The starting design is an 86-residue helical minibinder, modelled with its first and third helices lying across the strands of its target, a cupin from Cytophagales.

Target sequence: MQSYSTPEGIVRVERMNKTFTKFHLGDGRVLHHFTAANDELFHDHPWPFRSTILSGGYVEVVAELKADGKLALKKVKRLPGTTHEVQAGTIHKLCGLLRGDCWTIIEPGKPERKSGFYKADEAGVWHRFWDQRKWRLIVAVPNSA

Starting binder: NDTDAGMSEEAFNAVLKVNKKALDLLSKINEKEIEVDTAYKKIGEIKEEFKKIVGKYNVSRFRIDYFNTIIAVAKHFANKLEREQQ

Structure prediction before any mutation:
């Protein structure tokens, strides 16, 4: 029986906030630990990735940018034990955990864009890159009565 | 992808339970909420539990790799904790 590789490199811990920690495994994979899922903003990613739910599970809201200046929203449950693929351009946020702490393993692909944040209001959909403070209106709501 | 082809629901549930045990232990080690000798003992116990699961069920290569990855990270932080106490 062939043995499977284990990470032998330096494991780097990155605490994103009080409820989200990343464990960088040295081989490009990242272990994610969520104790809550309270993303305030929709966001995308710089690379596509494969995500496997090792324990717990979460609910996310996936958003589609519409030409009418609105975000079409869909709730998606990510159950423990499942694997799914995410495109870099997918806009989403995590809005809840299903069953205690959620642990996932992430396998990123090659970077293909700069990630950022999205929000919608009465004027339309706004965007900013992660390292910028200014929001730009990227799709306006058509002139309404 | 077909990462879990051939795994029964019982195998899935068994793997998820042992993954949770290993991940809970990893969290305790990383937060320094457990004694080093206890951490090593629990790592060994969890590895034996997984070995029994693999002996009883068909478990995919991906699930074996994920478990081994969790254990390797737990060992890494247990070693780090041990060095910090010496």
């Amino acid at each position: 029986m062939q043995s499977y590789s284990t990470p032998e490199g330096i494991v780097r811990v990155e605490r994103m906030n009080k409820t989200f920690t990343k464990f960088h495994l040295g081989d490009g994979r990242v272990l994610h630990h969520f104790t809550a899922a309270n993303d305030e903003l929709f966001h995308d990613h710089p690379w596509p990735f494969r995500s496997t739910i090792l324990s717990g599970g979460y609910v996310e809201v996936v958003a589609e940018l519409k030409a009418d200046g609105k975000l079409a929203l869909k709730k998606v449950k990510r159950l423990p034990g499942t694997t799914h693929e995410v495109q870099a351009g997918t806009i989403h946020k995590l809005c809840g955990l299903l069953r205690g702490d959620c642990w996932t393993i992430i396998e990123p692909g090659k970077p293909e864009r700069k990630s950022g944040f999205y929000k919608a209001d009465e004027a339309g959909v706004w965007h900013r890159f992660w390292d910028q403070r200014k929001w730009r209106l990227i799709v306006a709501v058509p002139n309404s009565a | 992808n077909d990462t879990d082809a051939g795994m029964s629901e019982e195998a899935f549930n068994a793997v998820l339970k042992v993954n949770k045990k290993a991940l809970d232990l990893l969290s305790k080690i990383n937060e320094k909420e457990i004694e080093v000798d206890t951490a090593y003992k629990k790592i060994g116990e969890i590895k034996e539990e997984f070995k029994k699961i693999v002996g009883k069920y068909n478990v995919s290569r991906f699930r074996i790799d994920y478990f081994n990855t969790i254990i390797a990270v737990a060992k890494h932080f247990a070693n780090k904790l041990e060095r910090e106490q010496q």

On helix 1, Leu16, Leu23 and Leu26 make hydrophobic contacts, and Glu31 forms a salt bridge with target Arg15. Helix 3 runs from Arg63, at target Gly81, to Phe77, which rests on target Val11, Val13 and Phe23. All structures and outcomes here come from computation, not from experiment.

Each step modifies the working design, meaning the best one so far. Swaps are always in the binder, and target residues are labelled as such.

## Step 1: Position 23

Leu23, which sits against target Leu54 and Trp103, goes to Ile. The variant is expected to be a much weaker binder. No reliable pose emerges, suggesting that hydrophobicity is not enough here and that leucine's shape matters.

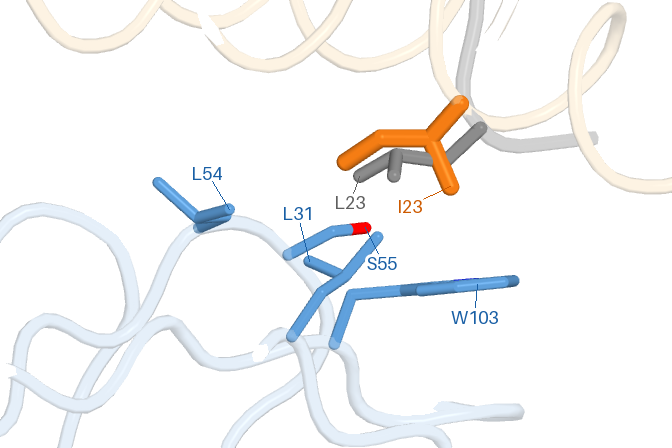
Leu23 to Ile beside target Leu54 and Trp103, with the old side chain gray, the new one orange and target residues blue. These views use one predicted model apiece and draw its polar contacts as dashes; some don't hold up in repeat predictions, and the text doesn't count them.

## Step 2: Position 63

Arg63 to His replaces a side chain that hydrogen-bonds to the backbone of target Gly81. A much weaker binder is expected. His63 holds no steady contact, and Asp65 loses its salt bridge to target Arg29, although Phe12 settles against target Gly81. The short, rigid ring may fit this spot poorly.

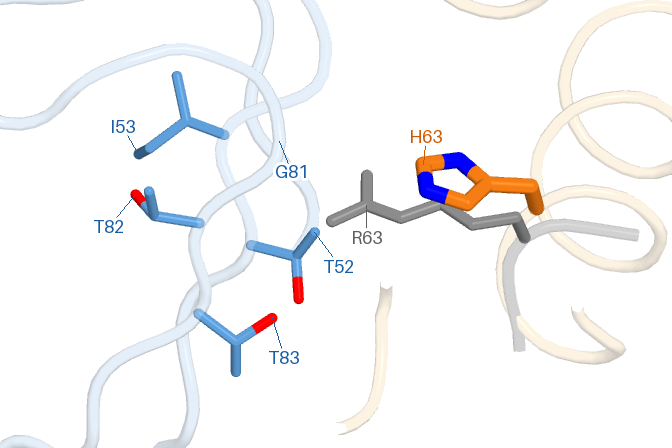
Arg63 to His, with target Thr52, Gly81 and Thr82.

## Step 3: Positions 16 and 68

Leu16, on target Pro80 and Gly81, goes to Phe, while Asn68, grazing target Tyr4 and Thr6 from helix 3, goes to Ile. The pair is expected to give a weaker binder. Phe16 keeps the same partners, Ile68 finds none, and the Asp65 salt bridge is lost. The added hydrophobic bulk seems to buy nothing, though either swap could be responsible.

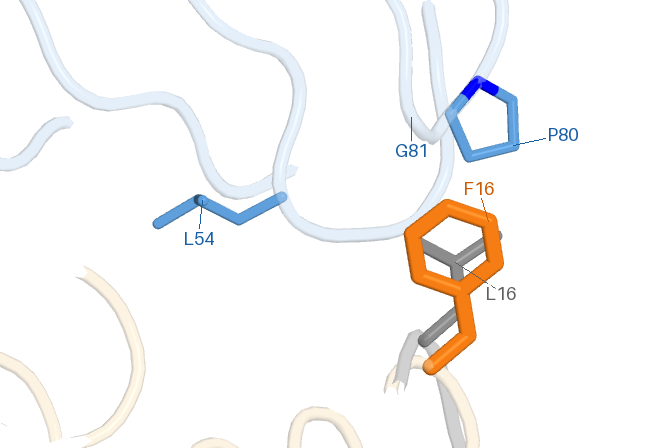
Leu16 to Phe, with target Leu54, Pro80 and Gly81.

## Step 4: Positions 61 and 69

Helix 3 takes Arg61 to Met and Thr69 to Tyr. Arg61 only brushes target Tyr4, whereas Thr69 touches target Pro7 and hydrogen-bonds to target Arg29. This is expected to be a far weaker binder, and it cannot be placed with confidence. A large ring may not fit in threonine's space, but that swap is not tested alone.

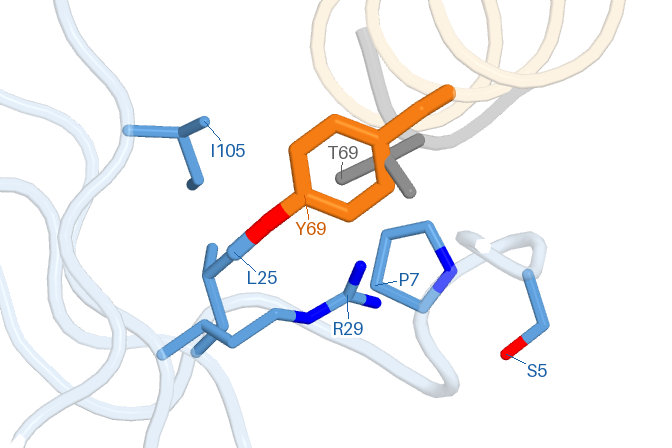
Thr69 to Tyr, with target Pro7, Leu25 and Arg29.

## Step 5: Positions 9 and 61

Glu9, which has no steady target contact, goes to Pro, and Arg61, near target Tyr4, goes to Gln. The result is expected to be a stronger binder and becomes the working design.

Neither new residue engages the target, and the Asp65 salt bridge disappears, so the contacts do not explain the gain. Proline often suits the first turn of a helix, which could help helix 1.

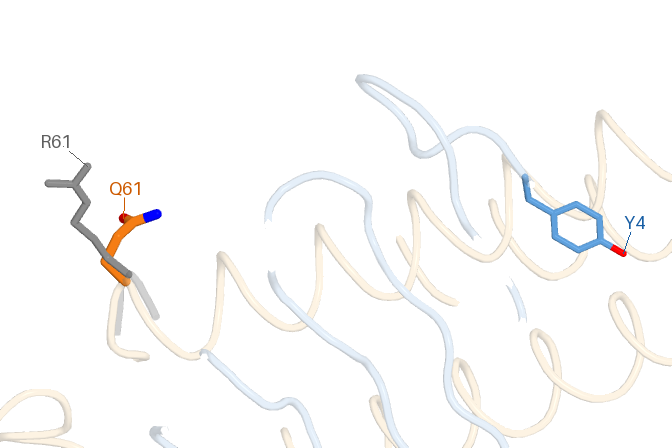
Arg61 to Gln, with target Tyr4.

## Step 6: Positions 61 and 66

Gln61, clear of the target, returns to Arg, and Tyr66 goes to Ile. The tyrosine lies on target Thr52, Leu54 and Ile105 and hydrogen-bonds to target Thr52 and Glu107. The expectation is a much weaker binder, with no dependable pose. In this setting, losing those contacts may be too costly, and the reversal at 61 may contribute.

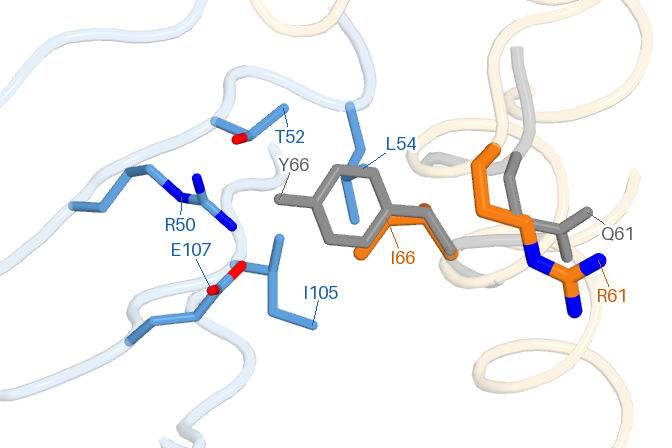
Tyr66 to Ile and Gln61 to Arg laid onto the earlier pose, with target Thr52, Leu54, Ile105 and Glu107.

## Step 7: Position 70

Ile70 to Asn changes a helix 3 residue that leans on target Leu54. It is expected to make a much weaker binder. The binder adopts a different pose, with Asn70 hydrogen-bonded to target Lys93. A polar amide probably sits badly beside the target's leucine.

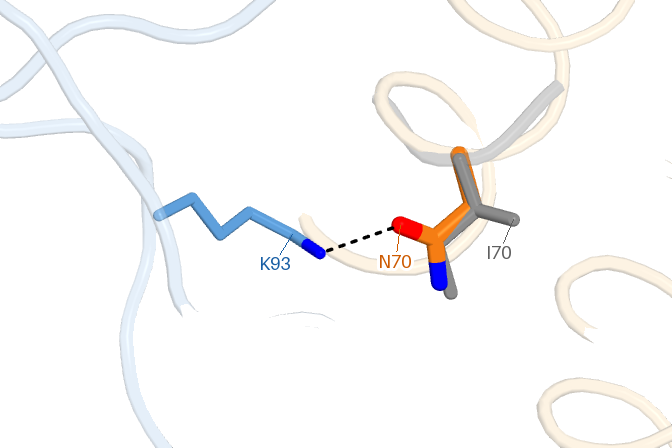
Ile70 to Asn with target Lys93, the old binder laid onto the new pose.

## Step 8: Positions 26 and 80

Leu26, against target Phe23 and Trp103, goes to Val, and Lys80, with no steady partner, goes to Leu. A far weaker binder is expected. Leu80 reaches target Tyr4, but Val26 only skims target Trp103. Tyr66 also loses its bond to target Thr52, and Ile70 comes off target Leu54. Valine may be too short for the aromatic patch, although Leu80 could also disturb the fit.

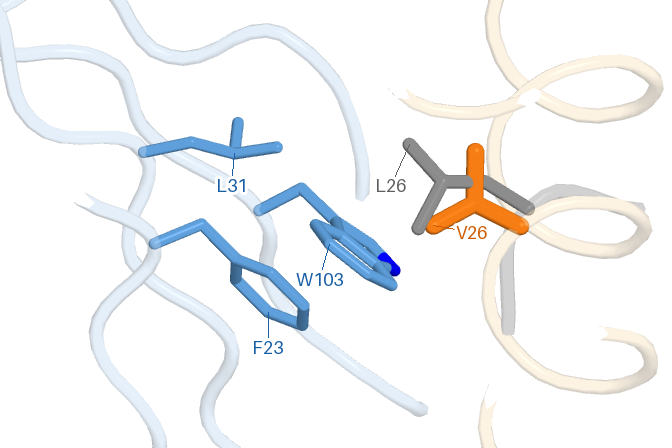
Leu26 to Val, with target Phe23, Leu31 and Trp103.

## Step 9: Positions 35 and 76

Glu35 to Asp alters a loop residue without steady contacts, and His76 to Phe alters a helix 3 residue resting on target Val11. Together they are expected to give a much weaker binder. Phe76 spreads over target Gly9, Ile10 and Val11, so the contacts offer no clear explanation.

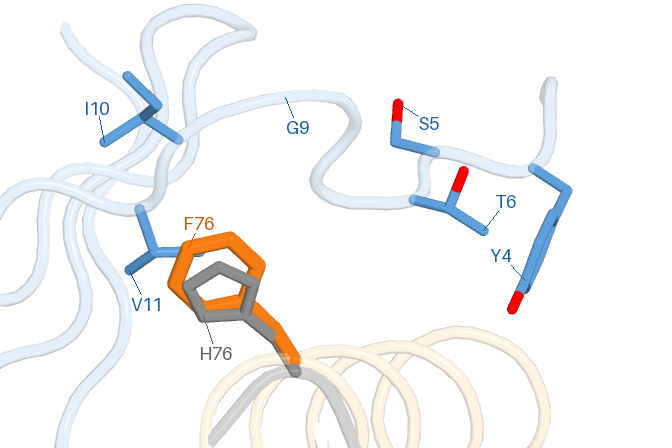
His76 to Phe, with target Gly9, Ile10 and Val11.

## Step 10: Positions 31 and 69

Glu31, paired with target Arg15, goes to Tyr, and Thr69, hydrogen-bonded to target Arg29, goes to Gln. This variant is expected to be a much weaker binder. Tyr31 only grazes target Arg15, Thr21 and His33, Gln69 lies on target Leu25, and Tyr66 loses its bond to target Thr52. Giving up polar contacts to both arginines is a plausible cause.

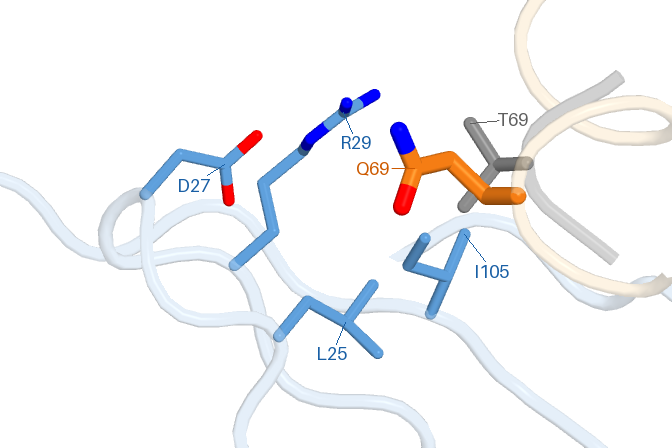
Thr69 to Gln, with target Leu25, Asp27 and Arg29.

## Step 11: Positions 23 and 76

Leu23, here touching target Leu31, Leu54 and Trp103, goes to Val, while His76, on target Val11, goes to Asn. The expected result is a far weaker binder. Asn76 keeps its contact, but Val23 retains only target Trp103. Leu26 also leaves target Phe23, and Tyr66 no longer bonds to target Thr52. Valine probably underfills the site, though Asn76 may share the blame.

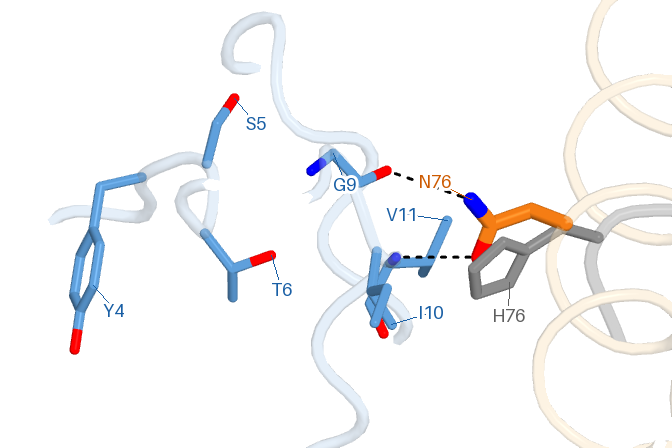
His76 to Asn, with target Gly9, Ile10 and Val11.

## Step 12: Position 12

Phe12 to Met changes a helix 1 residue in glancing contact with target Gly81. A stronger binder is expected, so Met12 joins the working design. Its contact is just as light, leaving the gain unexplained. A flexible side chain might be easier to accommodate at this edge.

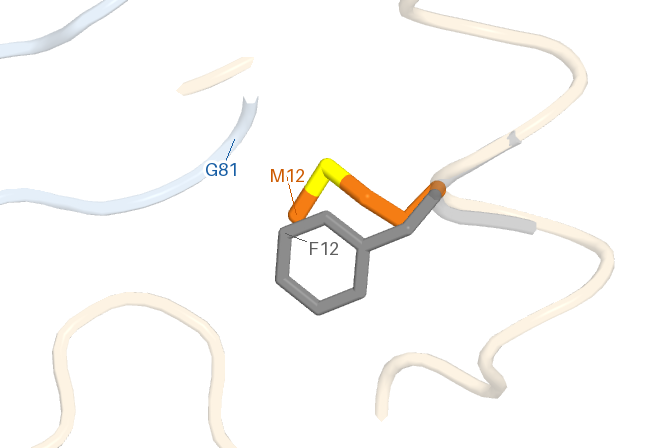
Phe12 to Met, with target Gly81.

## Step 13: Positions 30 and 73

Asn30, on target Phe23, goes to Leu, and Val73, just reaching target Val11 and Leu25, goes to Met. The combination is expected to be a much weaker binder. Both new residues touch target Phe23, and Met73 also reaches target Leu31, while Leu26 loses target Phe23. Crowding around that ring is one possible reason.

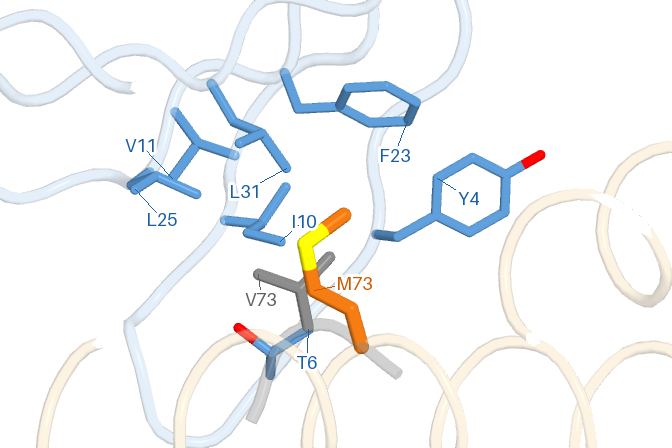
Val73 to Met, with target Val11, Phe23, Leu25 and Leu31.

## Step 14: Positions 20 and 70

Lys20 to Leu and Ile70 to Gln replace residues that lightly touch target Ser55 and Leu54, respectively. A much weaker binder is expected, and no convincing pose is found. As in step 7, an amide at 70 may be unwelcome, but the effect of Leu20 cannot be separated.

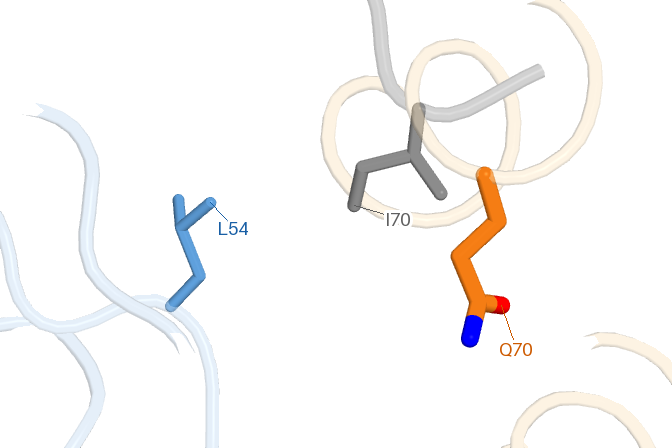
Ile70 to Gln, with target Leu54.

## Step 15: Positions 23 and 61

Leu23, against target Trp103, goes to Ser, and Gln61, now brushing target Gln2, goes to Glu. This is expected to be a far weaker binder, without a reliable placement. Small, polar serine probably leaves the hydrophobic patch uncovered, and the new charge at 61 may also matter.

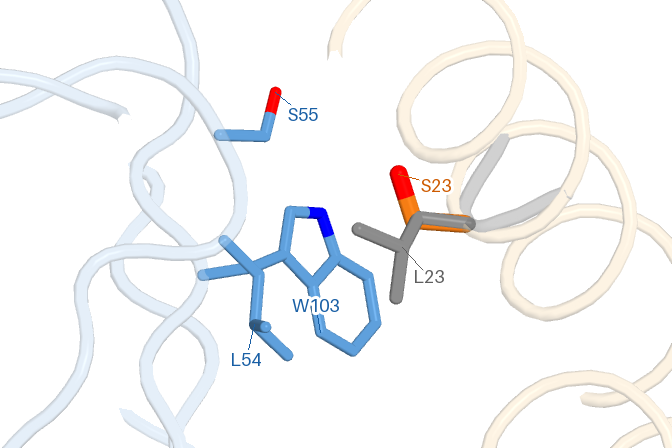
Leu23 to Ser laid onto the earlier pose, with target Leu54, Ser55 and Trp103.

## Step 16: Positions 30 and 66

Asn30, on target Phe23, goes to Phe, and Tyr66, engaged with target Thr52, Leu54, Ile105 and Glu107, goes to Ile. The variant is expected to be a stronger binder, and both swaps enter the working design.

Phe30 spans target Val13, Arg15 and Phe23, while Ile66 keeps only target Leu54. Phe62 now lies against target Thr52, and Thr69 against target Arg29. Since Ile66 fares poorly in step 6, its effect appears to depend on its companions. The broad ring at 30 may compensate for the lost tyrosine, though the two variants also differ at 12 and 61.

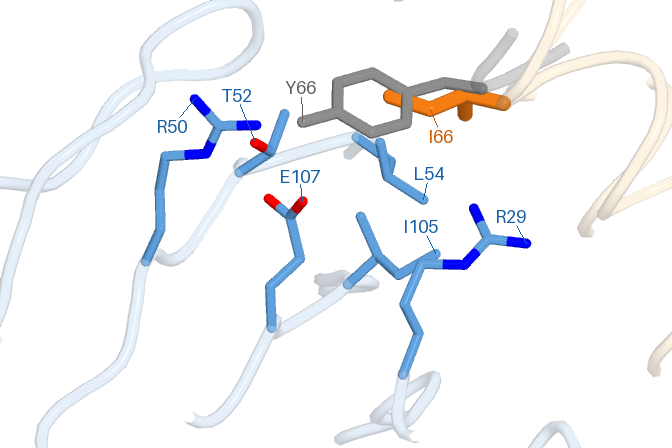
Tyr66 to Ile, with target Thr52, Leu54, Ile105 and Glu107.

## Step 17: Positions 3 and 27

Thr3, a loop residue grazing target Arg50, goes to Gln, and Ser27, skimming target His33 and Trp103, goes to Met. An about equally strong binder is expected, so neither swap is kept. Gln3 stays peripheral. Met27 sits more firmly on both neighbours, but Leu26 loses target Trp103, which may cancel the benefit.

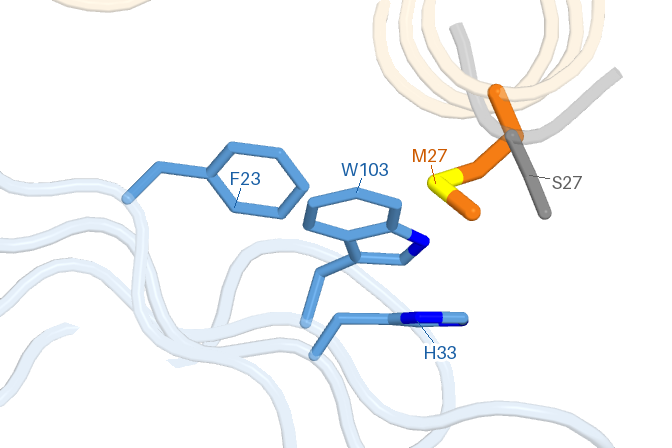
Ser27 to Met, with target Phe23, His33 and Trp103.

## Step 18: Positions 63 and 76

Arg63, bonded to target Gly81, goes to Gln, and His76, on target Val11, goes to Tyr. This is expected to be a comparable binder, and the working design stays. Gln63 has no steady partner, while Tyr76 covers target Gly9, Ile10 and Val11. The swaps may offset each other, or both may matter little here.

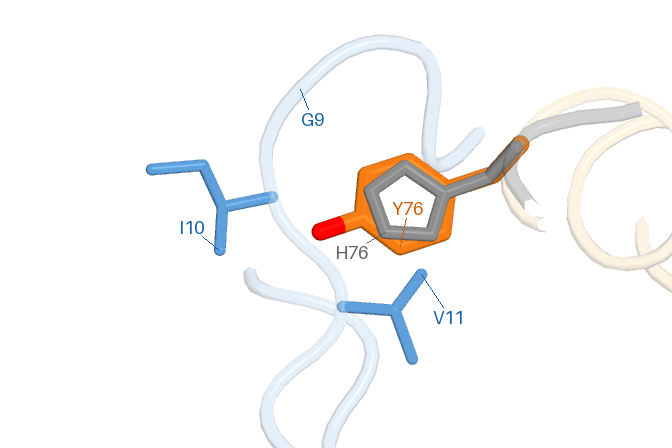
His76 to Tyr, with target Gly9, Ile10 and Val11.

## Step 19: Positions 23 and 30

Leu23, on target Leu54 and Trp103, goes to Gln, and Phe30, across target Val13, Arg15 and Phe23, goes to Glu. A much weaker binder is expected. No trustworthy pose is found, probably because two hydrophobic contacts on helix 1 turn polar at once.

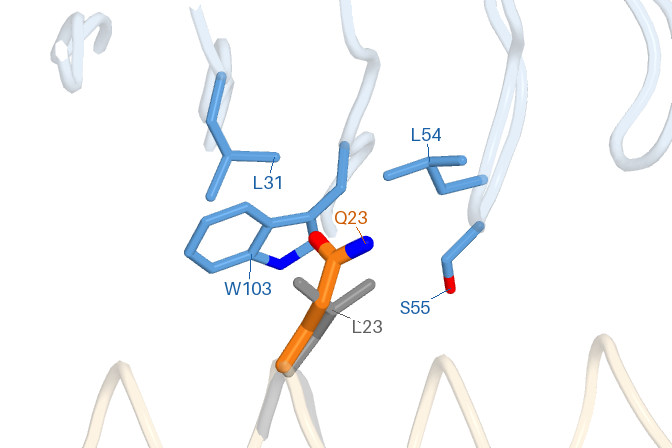
Leu23 to Gln laid onto the earlier pose, with target Leu31, Leu54 and Trp103.

## The design and its interface

The best design is the one from step 16: NDTDAGMSPEAMNAVLKVNKKALDLLSKIFEKEIEVDTAYKKIGEIKEEFKKIVGKYNVSQFRIDIFNTIIAVAKHFANKLEREQQ

It carries Glu9 to Pro, Phe12 to Met, Asn30 to Phe, Arg61 to Gln and Tyr66 to Ile. Its interface is confidently modelled, and it is expected to be a much stronger binder than the start.

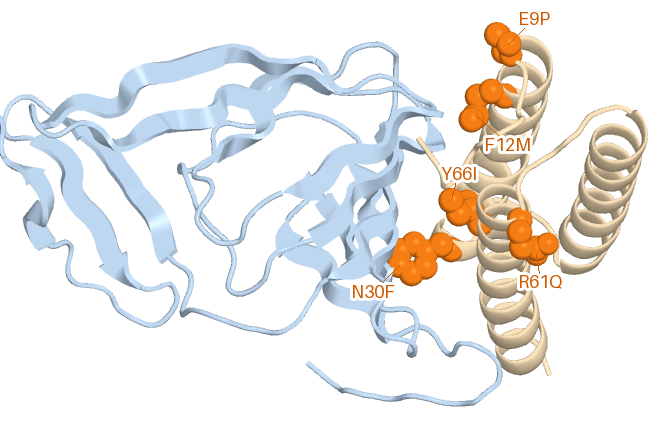
The final complex, with the target pale blue, the binder pale orange and side chains that differ from the start as orange spheres.

The predictions favor a hydrophobic face covering target Val11, Val13, Phe23, Leu54 and Trp103. Leu23 is the clearest requirement, since even isoleucine substitutes poorly. Around it, the best design uses leucines at 16 and 26, aromatic rings at 30, 62 and 77, and isoleucine at 70. Position 66 takes tyrosine, or isoleucine in the company of Phe30.

The favored polar contacts pair Glu31 with target Arg15 and Thr69 with target Arg29. Arg63 reaches the backbone of target Gly81, though glutamine is tolerated alongside Tyr76. The predictions argue against beta-branched or polar residues at 23, amides at 70 and histidine at 63. Paired swaps also suggest, less firmly, avoiding a shorter side chain at 26 or larger ones at 69 and 73.